Scientist: The target is methylmalonyl-CoA epimerase: MKIVKIDHIGIAVRALDEIDPALRELLAASGVPHEEVVEDQGVKTTSYRAGESGLEFLETLDEENGPVAKYLAKRGPGLHHVCLRVDDLEETLAHLKERGVQLIDEKPRLGAGGCRIAFIHPRSAGGILIELSAPAS

The starting nanobody, numbered sequentially, is: EVQLVESGGGLVQPGRSLTLSCAASGFTFSSYVMGWYRQAPGKQRELVAAIDGGRTSYADSVKGRFTISRDNAKNSIYLQMNSLRPEDTALYYCAAAVKHSSPDLYWGQGTQVTVSS

Colleague: Every structure and outcome here is computed, not measured.

Scientist: What happens to binding if we go with methionine in place of the binder's Ala50?

Colleague: It's predicted to improve, making this variant the incumbent, our best so far. In CDR2, alanine touches only the target's Gly114, while methionine also reaches Leu110, Cys115 and Arg116. Its flexible, nonpolar chain probably fills spare room.

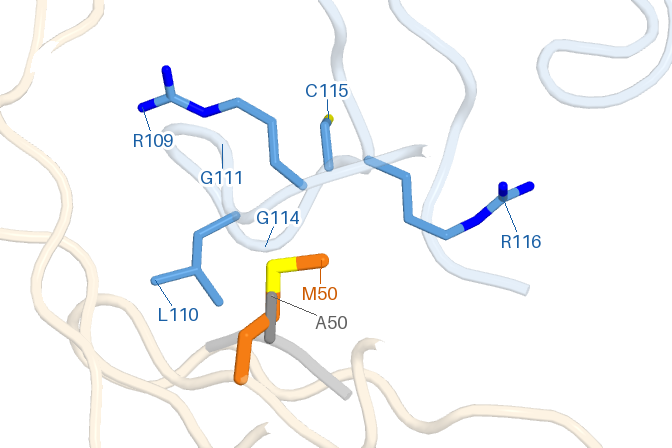
Methionine (orange) in place of Ala50 (gray), with target residues including Leu110, Gly114, Cys115 and Arg116 (blue). The close-ups each come from a single predicted structure, whose polar contacts are dashed; the discussion ignores those that don't recur across predictions.

Scientist: Is tyrosine in place of Leu105 an upgrade?

Colleague: No, a large predicted downgrade. This CDR3 leucine rests against the target's Arg109. With tyrosine, no reliable complex emerges, so crowding by the ring is only a guess.

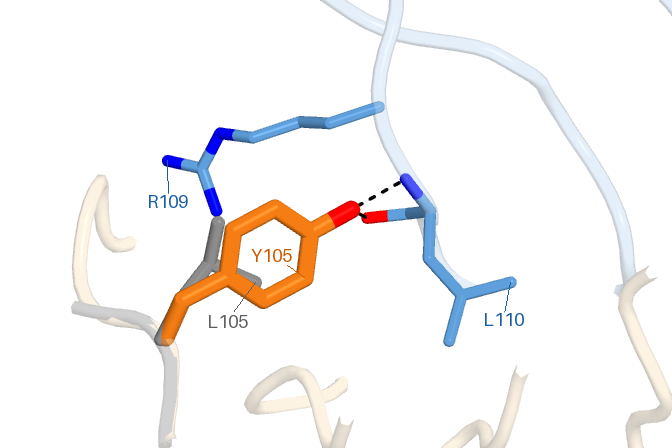
Tyrosine in place of Leu105, with target Arg109 and Leu110.

Scientist: Would serine in place of Asp52, plus leucine in place of Val98, make it bind any differently from the incumbent?

Colleague: Yes, more weakly, by prediction. In CDR2, serine keeps aspartate's hydrogen bond to the target's Gly113 backbone. In CDR3, leucine touches target Val38 as well as Gln41, but binder Ser57 loses its hydrogen bond to the Gly114 backbone. The trial can't separate the swaps.

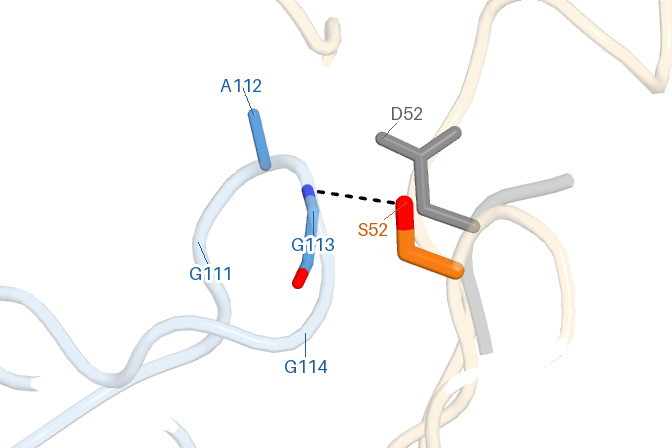
Serine in place of Asp52, with target Gly111 through Gly114.

Scientist: What are alanine in place of Gly26 and tyrosine in place of Gly35 likely to do to binding?

Colleague: They're expected to diminish it greatly. These CDR1 glycines only graze target Asp40 and Leu110, respectively, and the variant can't be placed with confidence. There may be no room for a ring at 35, though either swap could be responsible.

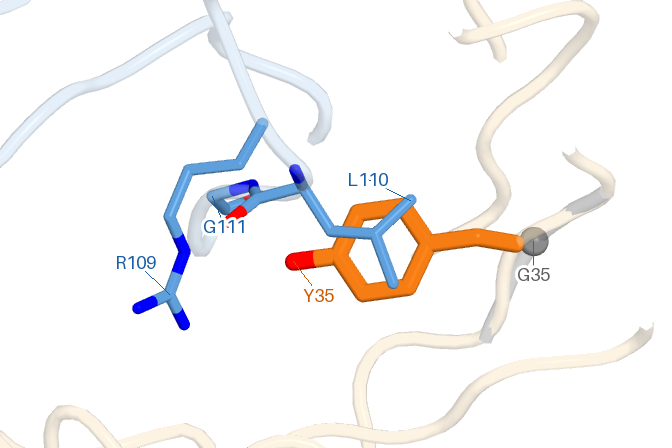
Tyrosine in place of Gly35, overlaid on the earlier design's pose, with target Arg109, Leu110 and Gly111.

Scientist: What happens if we go with asparagine in place of Asp104?

Colleague: Nothing really; predicted binding is roughly unchanged, so aspartate stays. Either CDR3 residue hardly meets the target's Arg109, suggesting the charge matters little.

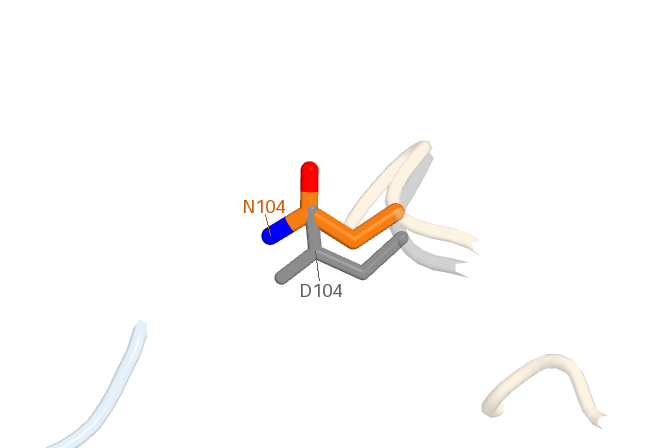
Asparagine in place of Asp104.

Scientist: Is tyrosine in place of Met50 an upgrade?

Colleague: No, a steep computed downgrade. Methionine nestles against target Leu110 and Gly114 through Arg116, whereas tyrosine yields no trustworthy arrangement. The space seems to suit something longer than alanine but slimmer than a rigid ring.

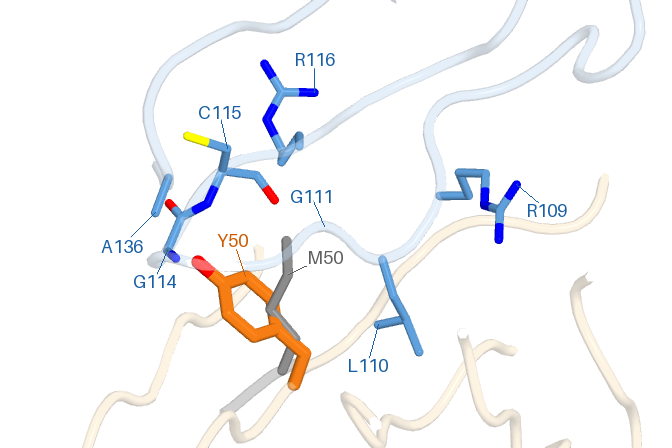
Tyrosine in place of Met50, with target residues including Leu110, Cys115 and Arg116.

Scientist: Would arginine in place of Lys99 make it bind any differently?

Colleague: Yes, more strongly in the model, giving a new incumbent. This CDR3 position keeps its salt bridge to target Glu36 and adds contact with Ala112, perhaps through arginine's broader charged tip. Binder Thr28 and Ser31 gain hydrogen bonds to the target, although some contacts elsewhere disappear.

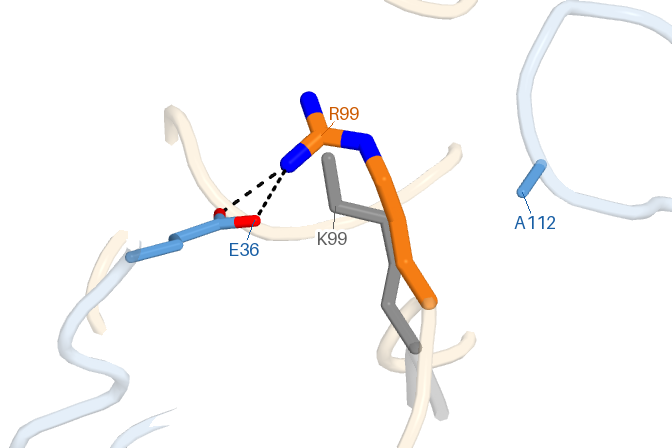
Arginine in place of Lys99, with target Glu36 and Ala112.

Scientist: What's tyrosine in place of Gly26 likely to do to binding?

Colleague: Likely nothing, the prediction says, so glycine stays. Both merely brush target Asp40. That tolerance points toward Tyr35 as the problem in the earlier pair.

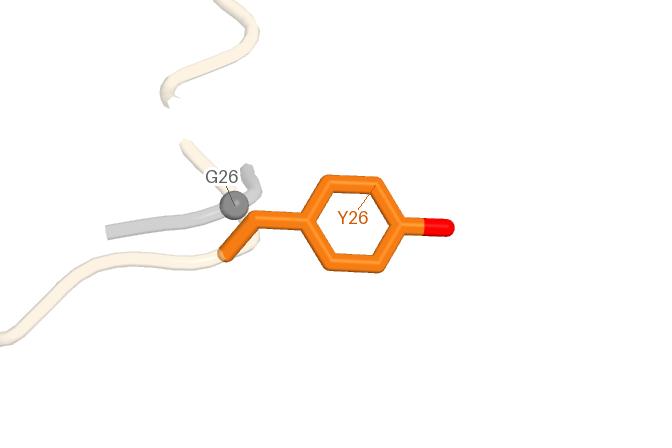
Tyrosine in place of Gly26.

Scientist: What happens with arginine in place of Ser31 and tyrosine in place of Ser57?

Colleague: Predicted binding gets much weaker. In CDR1, Ser31 hydrogen-bonds to target Glu36 and touches Val38; arginine trades both for a bond to the Val37 backbone. In CDR2, tyrosine keeps serine's contact with target Ala136 and adds Arg116. Neither swap can be blamed alone.

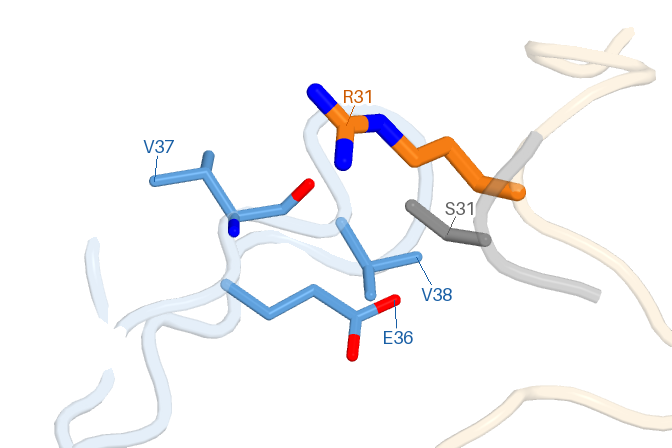
Arginine in place of Ser31, with target Glu36, Val37 and Val38.

Scientist: Is phenylalanine in place of Ser57 an upgrade?

Colleague: Yes, a predicted upgrade, and it joins the incumbent. Where serine meets target Ala136, phenylalanine lies against Arg116 and Ser137, and binder Leu47 also gains contact with Arg116. Aromatic faces pair well with arginine, which may explain the gain.

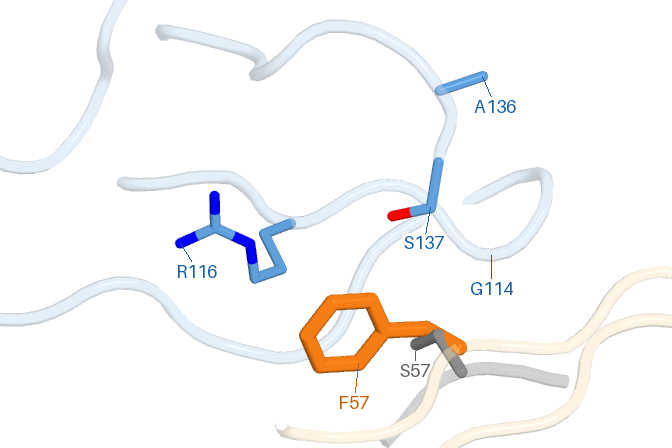
Phenylalanine in place of Ser57, with target Gly114, Arg116, Ala136 and Ser137.

Scientist: Would tryptophan in place of Ser31 make it bind any differently?

Colleague: Yes, more weakly, as modelled. Tryptophan spreads over target Glu36, Val37 and Val38 but gives up serine's hydrogen bond to Glu36. A small polar residue seems better suited beside this acidic stretch.

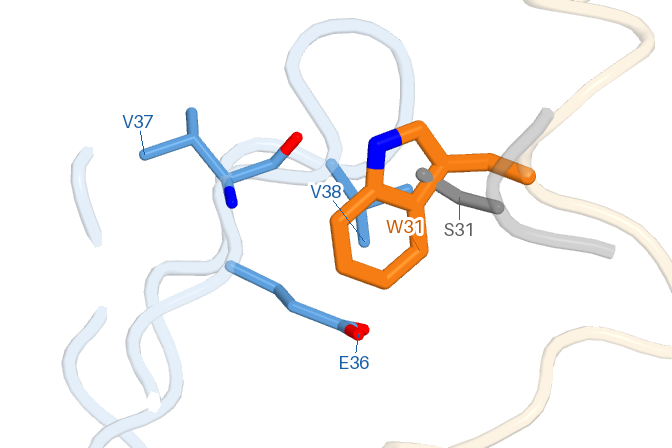
Tryptophan in place of Ser31, with target Glu36, Val37 and Val38.

Scientist: What are asparagine in place of Phe27 and proline in place of Val98 likely to do to binding?

Colleague: They're expected to enhance it, and both carry forward. Position 27, in CDR1, lets go of target Asp40, while 98 keeps Gln41 but loses Val38. Binder Ser31 switches its hydrogen bonding from Glu36 to the backbone of Glu39 and Asp40. Proline might stiffen CDR3 helpfully, but the trial isolates neither swap.

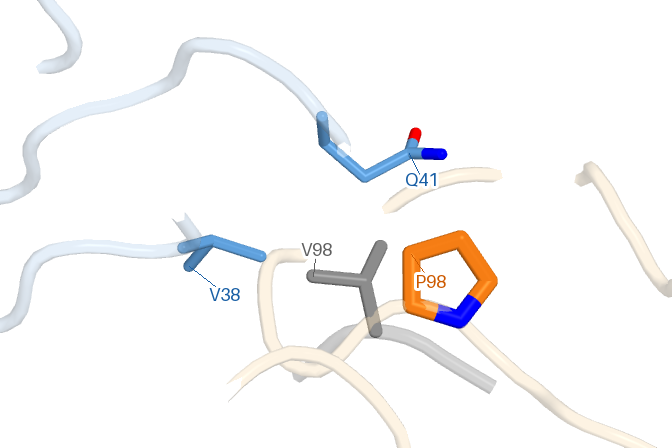
Proline in place of Val98, with target Val38 and Gln41.

Scientist: What happens if we go with tyrosine in place of Asp104?

Colleague: Computed binding gets far weaker. Like aspartate, tyrosine scarcely reaches target Arg109, so local contacts don't explain it. Binder Ser31 loses its bonds to the target backbone, possibly because the bulk shifts the fit.

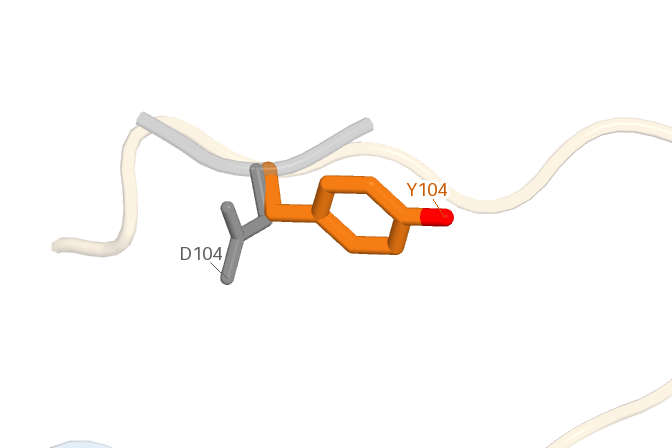
Tyrosine in place of Asp104.

Scientist: Is tyrosine in place of Phe57, with alanine in place of Pro103, an upgrade?

Colleague: No, a major predicted downgrade. Tyrosine keeps target Arg116 but loses Ala136. In CDR3, alanine retains the backbone hydrogen bond to target Arg109 but loses proline's nonpolar contacts with Ile104 and Phe119. Either swap could be costly.

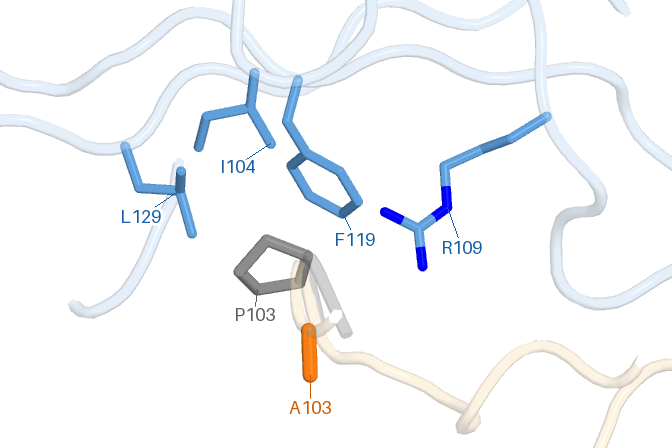
Alanine in place of Pro103, with target Ile104, Arg109, Phe119 and Leu129.

Scientist: Would tryptophan in place of Ser102 make it bind any differently?

Colleague: Yes, far more weakly, by prediction. This CDR3 position keeps its backbone hydrogen bond to target Arg109, and the ring adds Leu58, Pro67, Val68 and His80. Yet binder Ser31 loses its hold on Glu39 and Asp40, so accommodating the ring may displace CDR1.

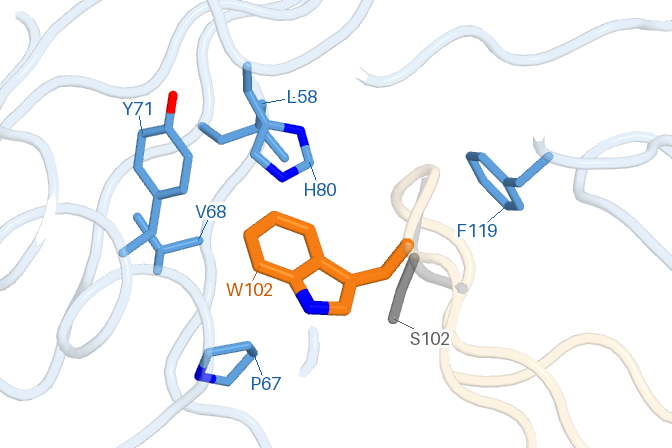
Tryptophan in place of Ser102, with target residues including Leu58, Pro67, Val68 and His80.

Scientist: Which design comes out best?

Colleague: The one carrying Asn27, Met50, Phe57, Pro98 and Arg99. Its interface is confidently modelled, and its predicted binding is far better than the starting nanobody's: EVQLVESGGGLVQPGRSLTLSCAASGNTFSSYVMGWYRQAPGKQRELVAMIDGGRTFYADSVKGRFTISRDNAKNSIYLQMNSLRPEDTALYYCAAAPRHSSPDLYWGQGTQVTVSS

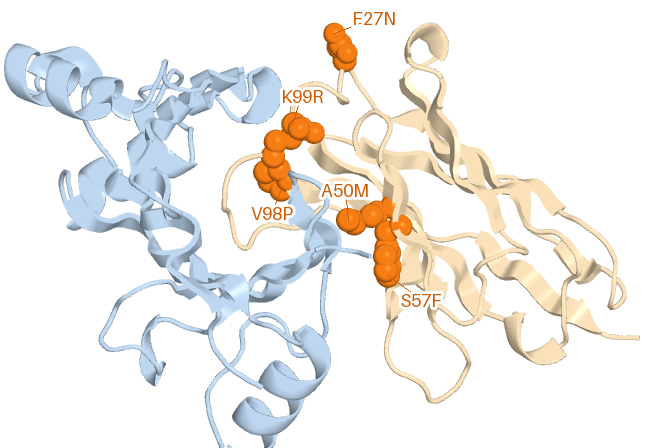
The final complex, with the target pale blue, the binder pale orange and side chains differing from the start as orange spheres.

Scientist: So what does this target want from a binder?

Colleague: Around the target's Leu110 and Arg116, the predictions favor a flexible nonpolar chain at binder position 50 and phenylalanine at 57, supported by framework Tyr37 and Leu47. Along target Glu36 to Gln41, they favor arginine at 99, a small hydrogen-bonding residue at 31, and Pro98 when paired with Asn27. Binder Pro103 covers target Ile104 and Phe119 and looks worth keeping. They disfavor the bulky aromatics tried at 31, 50, 102, 104 and 105, and probably 35, even where a ring adds contacts.